Interviewer: What surface does the binder cover? The target is general stress protein 26 from Corynebacterium, possibly just one domain: MTDNTTREDIVKEMRDERFVMLTSKSDTGRLHSHPMTPLEVTGTADAYFFIKLDTGHADNLRHDPNVNLAFTDSSTWLSVSGKATFLEGEEKTRKVADLWTDAAEAYYSGPSDPQLGVVRVTTETAQLWNQKGGAIGALVDFAKMKMTGDKPAGESDTLSL

The starting design is a 94-residue minibinder: SSQEENVEAFQEAFEEALEEIAEKLKEALEKAGGLSEEEIEKMKDEAMDYMAAIAFSLEDEYGVDDEDFPALFMQLMKQAEAVFDEVVEEILNS

The predicted pose of the binder on its target:
Amino acid sequence: MTDNTTREDIVKEMRDERFVMLTSKSDTGRLHSHPMTPLEVTGTADAYFFIKLDTGHADNLRHDPNVNLAFTDSSTWLSVSGKATFLEGEEKTRKVADLWTDAAEAYYSGPSDPQLGVVRVTTETAQLWNQKGGAIGALVDFAKMKMTGDKPAGESDTLSL
Amino acid sequence: SSQEENVEAFQEAFEEALEEIAEKLKEALEKAGGLSEEEIEKMKDEAMDYMAAIAFSLEDEYGVDDEDFPALFMQLMKQAEAVFDEVVEEILNS
């Protein structure tokens, strides 16, 4: 079994989870966790989120980019350590266009909402535990994988209508 | 406390929205007809995405504190999934 197979399992699990708890650090050093919806998880385990810019957890990410993403369900636990980056300019505009769905209108006034932020969490390490298949618990280093150029999953050959 | 009142108002608004989205999911599934299990699951996932965005909007609107919101969110998302699963079951067994 190779590190690449374990990395693929982690990316698959990140993509299977609807919600994640994002832990961020305030300017006073306090840790806080808030649910987030991952909109895209790449083949290198990076995750993209919309975030409302005037929230406390958005302030925390501006102060300190270090985050943990905790994915949980009844049989699987996944911990991801990484860094958050707010997208800006053309990169932000392109990602909003790629990720926007009608569901987002329940929270944002549209793709041009001035409070709409886009955050990329660049995964550095991850650990996956699965009750059904026995414990894997090895810390997996994604920084080396990114140097090898794995493709983002969002560019797949999915047919659209 | 005022926080308890905010949570109650949040829950009432969420449940009203859930009823509306569940009805829209049912109508969409009935209109499409002949969907695979994978296609039905995708439509359920889209309904769940709506409920999550609604929950975030209601968090802001009713001022639910950060210490209460995560547990409330997880509870209500599980409730929403159960409601949508029931809708799907009714369609598949009709």

Designer: Its second and third helices cover a patch of target strands carrying F19, M21, H34 and P35, and a target helix carrying D102, A103, A106 and Y107. The target's R18 and K52 add positive charges. Every structure and outcome here comes from a prediction model, with nothing measured in a lab. Each mutant is compared with its parent, the best design so far.

Interviewer: The binder's E59 hydrogen-bonds to the target's H34, and its F69 rests on H34 and P35. Would E59Y+F69I tighten or loosen the predicted grip?

Designer: Loosen it greatly. No reliable bound arrangement emerges. Losing the carboxylate or the flat ring beside H34 could be responsible.

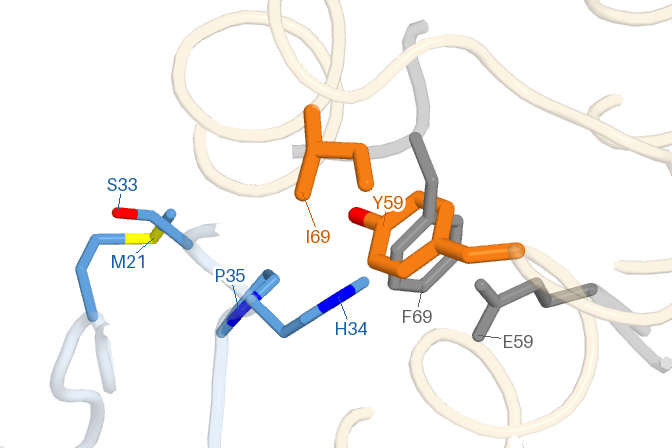
E59Y+F69I near the target's H34 and P35, with old side chains gray, new ones orange and target residues blue. These views use one predicted model apiece and draw its polar contacts as dashes; some don't hold up in repeat predictions, and the text doesn't count them.

Interviewer: E59A+E81R changes that hydrogen-bonding glutamate and another that forms a salt bridge with the target's R18. Is this predicted to be a worse binder than the parent?

Designer: Yes, much worse, and its placement is uncertain. Alanine cannot make the hydrogen bond, and arginine would face a like charge, so either may hurt.

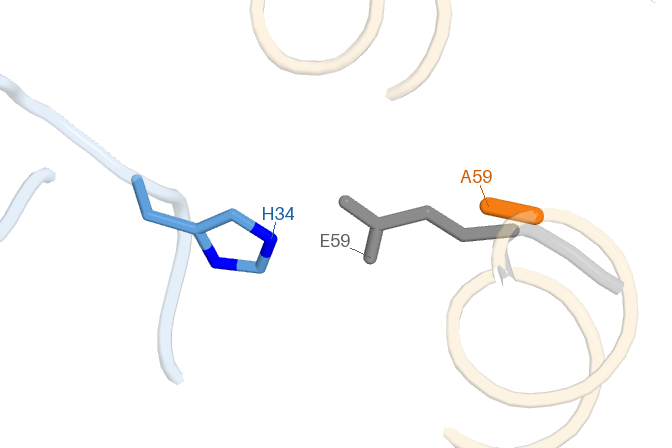
E59A beside the target's H34, overlaid on the parent's pose.

Interviewer: The binder's Y50 lies against the target's D102 and A103, and its P70 against M21 and P35. Is Y50R+P70D expected to enhance or reduce affinity?

Designer: Reduce it sharply, with no dependable docking. Aspartate puts a charge against nonpolar side chains, which is probably costly, though Y50's ring is gone too.

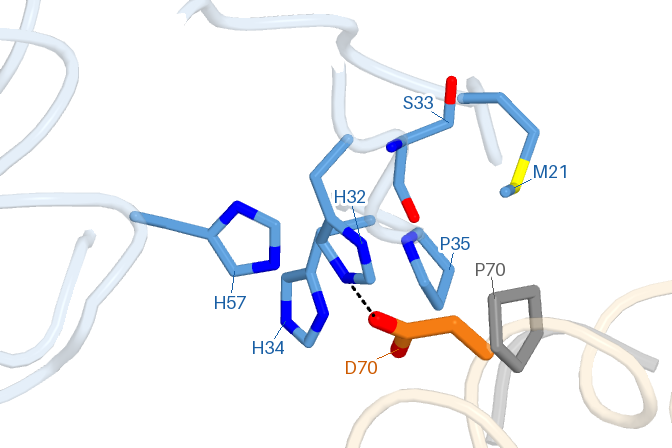
P70D near the target's M21, H34 and P35.

Interviewer: The binder's D45 forms a salt bridge with the target's R18. Would D45W+E59H, which also replaces H34's partner, tighten or loosen the modelled grip?

Designer: Loosen it. W45 lies against R18, but the binder's K44, M48 and E81 lose contact with that arginine, and H59 only grazes H34. Ring packing seems a poor substitute for those polar bonds.

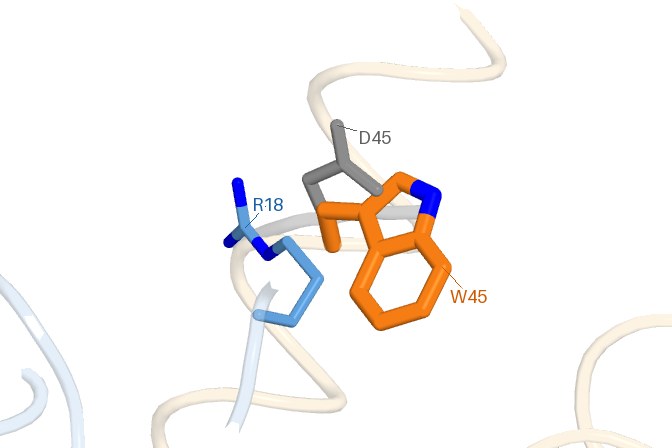
D45W beside the target's R18.

Interviewer: The binder's D60 pairs with the target's K52 and hydrogen-bonds to Y107, while its M74 has no consistent contact. Is D60E+M74W a worse binder in the prediction?

Designer: No, it is predicted to bind better, and becomes the parent. E60 keeps the salt bridge, although it leaves Y107 and nears the target's acidic D54. W74 reaches F19 and M21. Covering that hydrophobic surface plausibly explains the gain, but neither mutation is tested alone.

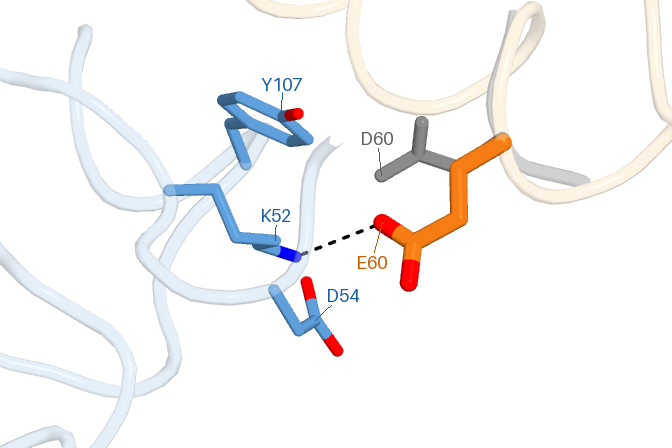
D60E among the target's K52, D54 and Y107.

Interviewer: P70N+F73W changes the proline on the target's M21 and P35, and the phenylalanine on F19 and P35. Is it expected to enhance or reduce affinity?

Designer: Reduce it greatly. Yet N70 hydrogen-bonds to the target's S33 backbone, W73 keeps both contacts, and the binder's M48 gains F19. Perhaps the new bond cannot repay lost nonpolar packing, or tryptophan fits awkwardly.

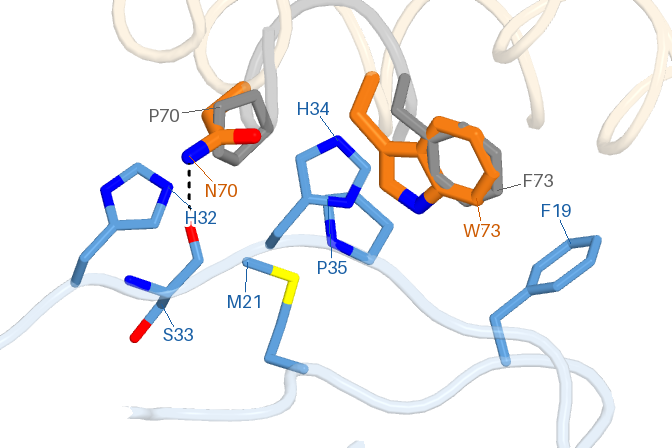
P70N+F73W near the target's F19, M21, S33 and P35.

Interviewer: The binder's F73 and M77 both touch the target's F19. What does F73L+M77S do to the predicted grip?

Designer: It loosens it. L73 still meets F19 and P35, but S77 hardly reaches F19, and W74 loses F19 and M21. The binder's D49 gains a salt bridge to R18 and its F56 reaches F19, apparently too little to offset a thinner hydrophobic cluster.

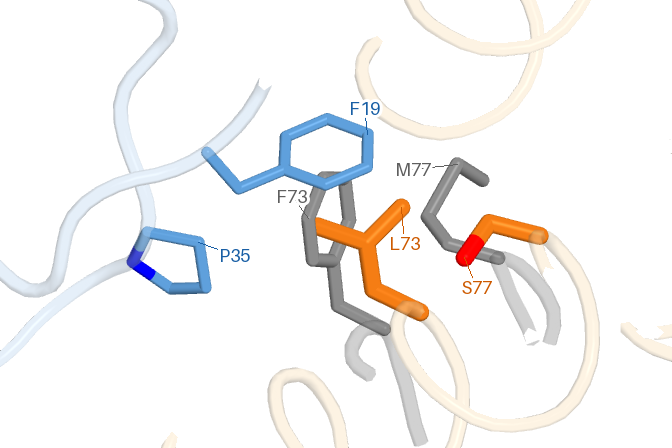
F73L+M77S beside the target's F19 and P35.

Interviewer: E60I+E81W replaces the binder's salt-bridge partners for K52 and R18. Is it predicted to bind worse than the parent?

Designer: Yes, worse. I60 settles against the target's Y107 and W81 against R18. Neither can balance a positive charge, which likely explains the decline.

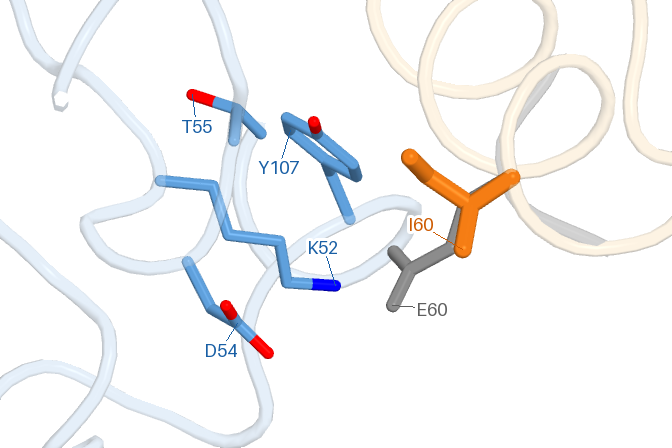
E60I among the target's K52, D54 and Y107.

Interviewer: The binder's M48 leans on the target's R18, and its F73 on F19 and P35. Is M48L+F73L expected to raise or lower affinity?

Designer: Lower it steeply, leaving no trustworthy complex. F73L does less damage when paired with M77S, so the shorter, branched leucine at 48 may contribute.

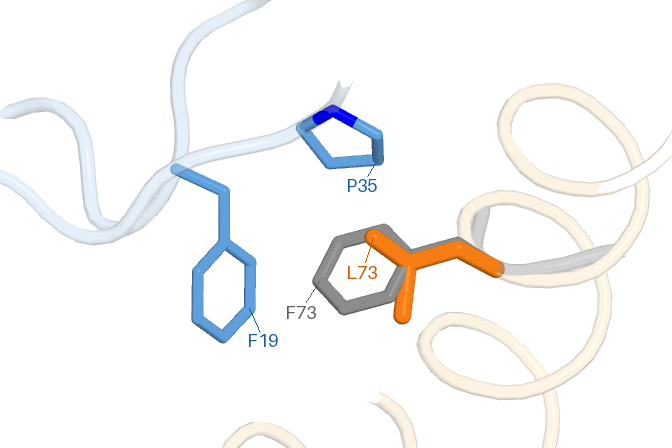
F73L beside the target's F19 and P35, overlaid on the parent's pose.

Interviewer: In this parent, Y50 also hydrogen-bonds to the target's D102 backbone, and the binder's A52 touches F19. Would Y50K+A52M tighten or loosen the computed grip?

Designer: Loosen it badly, and the model cannot place the binder with confidence. Lysine gives up the ring, while methionine may crowd a space that suits alanine.

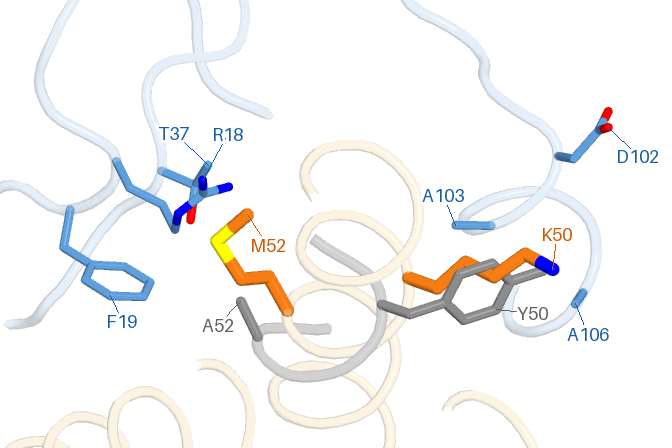
Y50K+A52M near the target's F19, D102 and A103.

Interviewer: The binder's A53 brushes the target's A103, A106 and Y107, and its F56 rests on H34, P35 and Y107. Is A53S+F56M predicted to be a worse binder?

Designer: Yes, by a wide margin. S53 hydrogen-bonds to A103's backbone and M56 keeps all three partners, though the binder's E59 stops packing against H34. The contacts hardly explain so large a drop. Ring shape at 56 may matter.

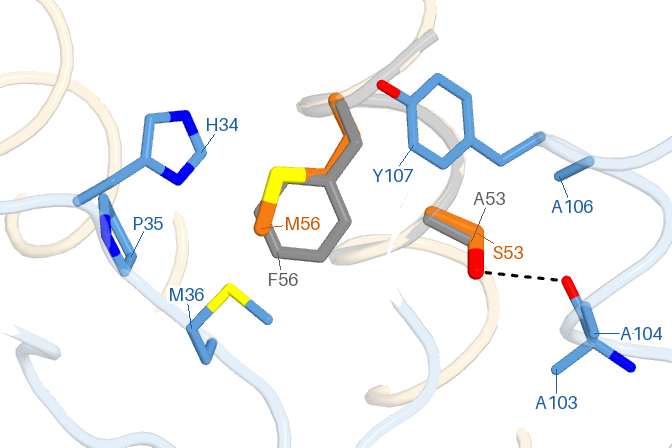
A53S+F56M near the target's H34, P35, A103 and Y107.

Interviewer: F69W+F73Y enlarges two binder rings that flank the target's P35. Is that expected to enhance or reduce affinity?

Designer: Reduce it heavily. The binder docks differently, with Y73 on the target's T93, R94 and A97, and W69 skimming T93. The original site may not accommodate the added bulk or hydroxyl.

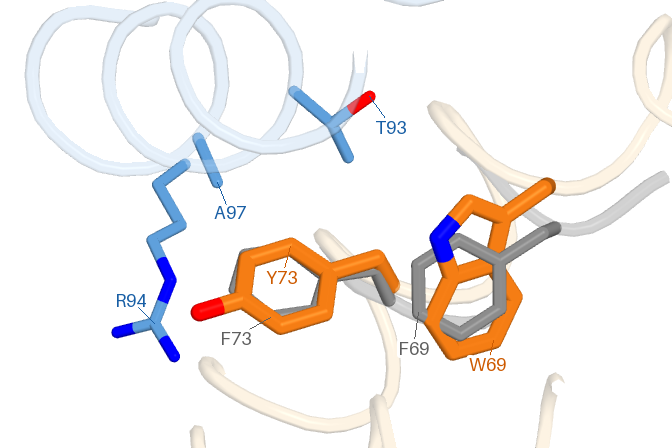
F69W+F73Y with the target's T93, R94 and A97, the parent overlaid on the mutant's pose.

Interviewer: D45Q+Y50I changes a binder acid paired with R18 and the tyrosine on D102 and A103. Is the predicted grip tighter or looser?

Designer: Looser. Q45 hydrogen-bonds to R18 without a complementary charge, and I50 touches A103 but loses D102. Both look like weaker versions of the parent's interactions.

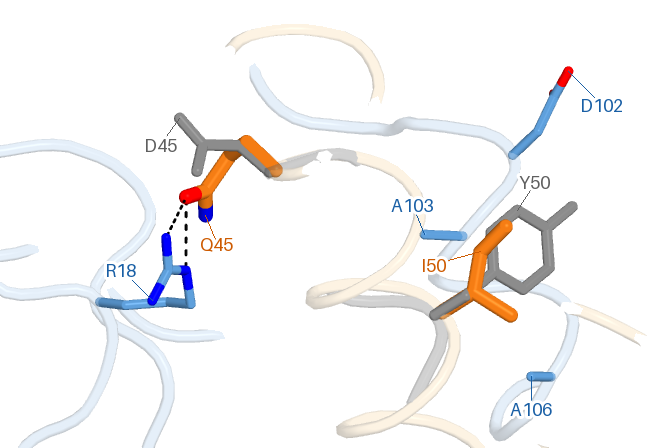
D45Q+Y50I near the target's R18, D102 and A103.

Interviewer: The binder's D49 lightly touches the target's R18, F19, T37 and A103, and its Q79 has no regular partner. Is D49Q+Q79R predicted to bind worse?

Designer: No, better, so it becomes the parent, retaining D60E+M74W. Q49 makes the same faint contacts and R79 has no steady ones, so the contacts leave this gain unexplained.

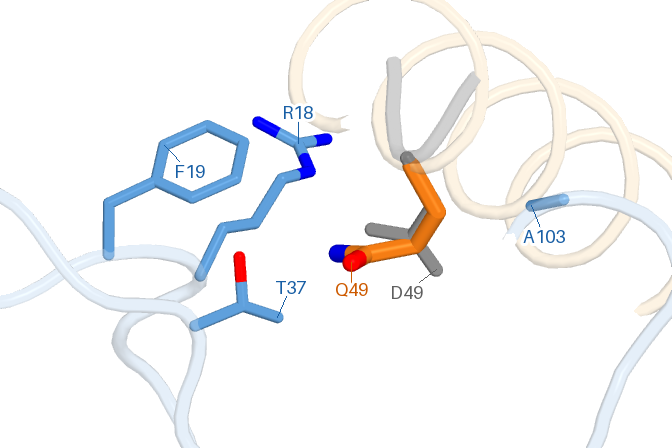
D49Q among the target's R18, F19, T37 and A103.

Interviewer: F56Y+P70A alters the ring on the target's H34, P35 and Y107, and the proline on M21 and P35. Is it expected to enhance or reduce affinity?

Designer: Neither, so the parent stays. Y56 keeps its partners, adds M36 and hydrogen-bonds to T37's side chain and backbone, while A70 only brushes M21 and P35. A gain may cancel a loss, or both may be harmless.

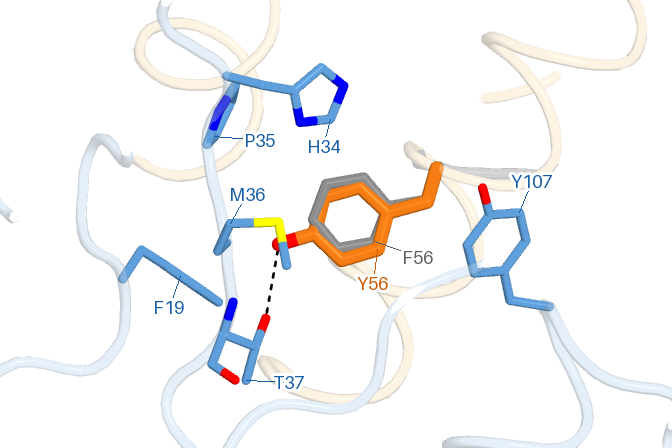
F56Y near the target's H34, P35, M36, T37 and Y107.

Interviewer: D45A+F73W changes an R18 salt-bridge partner and the ring on F19 and P35. Would the modelled grip tighten or loosen?

Designer: Loosen considerably, with no convincing bound structure. Both mutants containing W73 fare very poorly, hinting at a size limit, but this one also sacrifices a salt bridge.

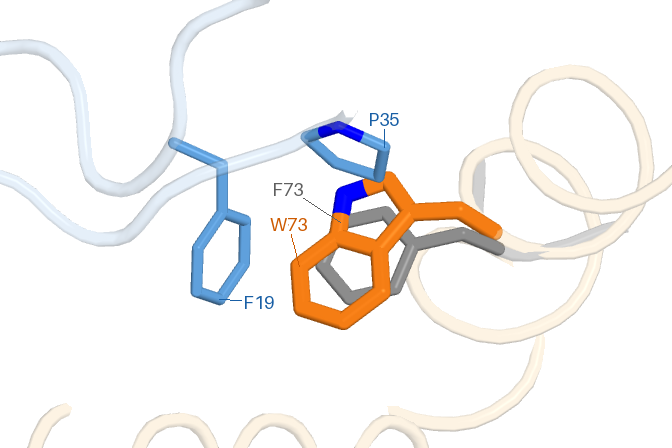
F73W beside the target's F19 and P35, overlaid on the parent's pose.

Interviewer: The binder's E41 pairs with the target's R18 in this parent, and its I54 just reaches A106. Is E41Q+I54P a worse binder by prediction?

Designer: Yes, far worse, and its position is unresolved. Proline within the second helix probably disrupts backbone hydrogen bonding, and glutamine removes a charge facing R18.

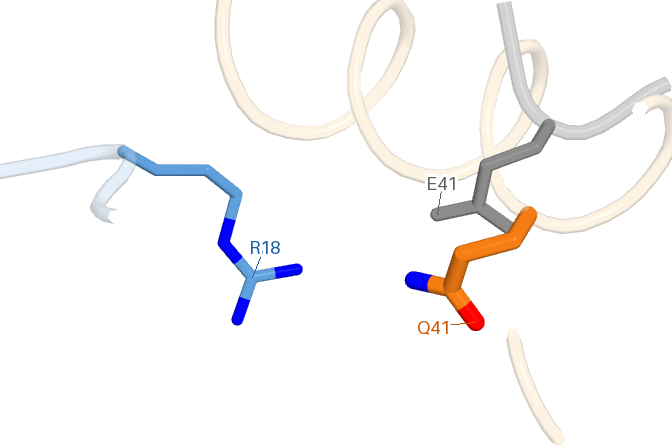
E41Q beside the target's R18.

Interviewer: The binder's E46 makes no lasting contact, and its A53 skims the target's A103, A106 and Y107. Is E46N+A53Y expected to enhance or reduce affinity?

Designer: Neither, and the parent stays. N46 still has no steady partner. Y53 lies against A103, A104, Y107 and Y108, and the binder's M48 picks up F19. There seems to be room for a ring, but the extra contact brings no evident benefit.

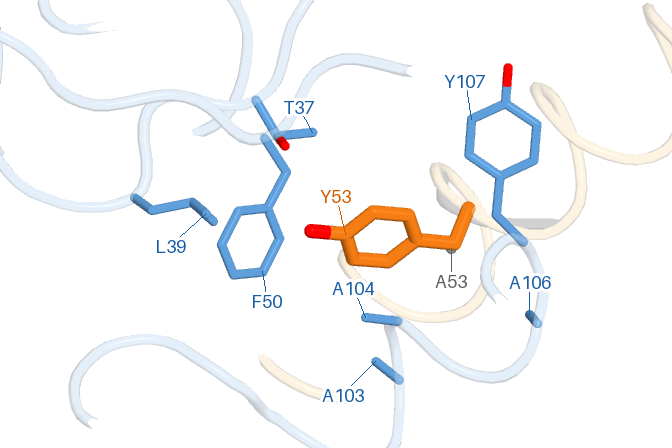
A53Y near the target's A103, A104, A106 and Y107.

Interviewer: Which design comes out best overall?

Designer: The one carrying D49Q+D60E+M74W+Q79R. It has a confidently modelled interface and is predicted to bind better than the start: SSQEENVEAFQEAFEEALEEIAEKLKEALEKAGGLSEEEIEKMKDEAMQYMAAIAFSLEEEYGVDDEDFPALFWQLMKRAEAVFDEVVEEILNS

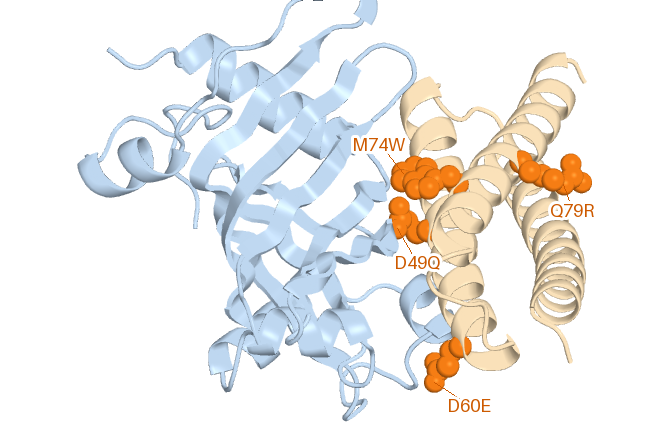
The final complex, with the target pale blue, the binder pale orange and side chains that differ from the start as orange spheres.

Interviewer: What does this target want from a binder?

Designer: The predictions favor a hydrophobic center over the target's F19, M21, H34 and P35. On the binder, that means phenylalanine at 69 and 73, an aromatic ring at 56, small nonpolar residues at 52 and 70, tryptophan at 74 and methionine at 77. The binder's Y50 covers the target's D102 and A103.

Around that center, they favor acids at binder positions 41, 45 and 81 facing R18, with M48 alongside, plus glutamate at 60 for K52 and at 59 for H34. Q49 and R79 belong to the best design without a clear interface role.

They disfavor trading those acids for neutral or positive residues, putting polar groups at 70 or 77, resizing F73, replacing Y50, and inserting proline mid-helix. Since the mutations all come in pairs, each single-position preference remains an inference.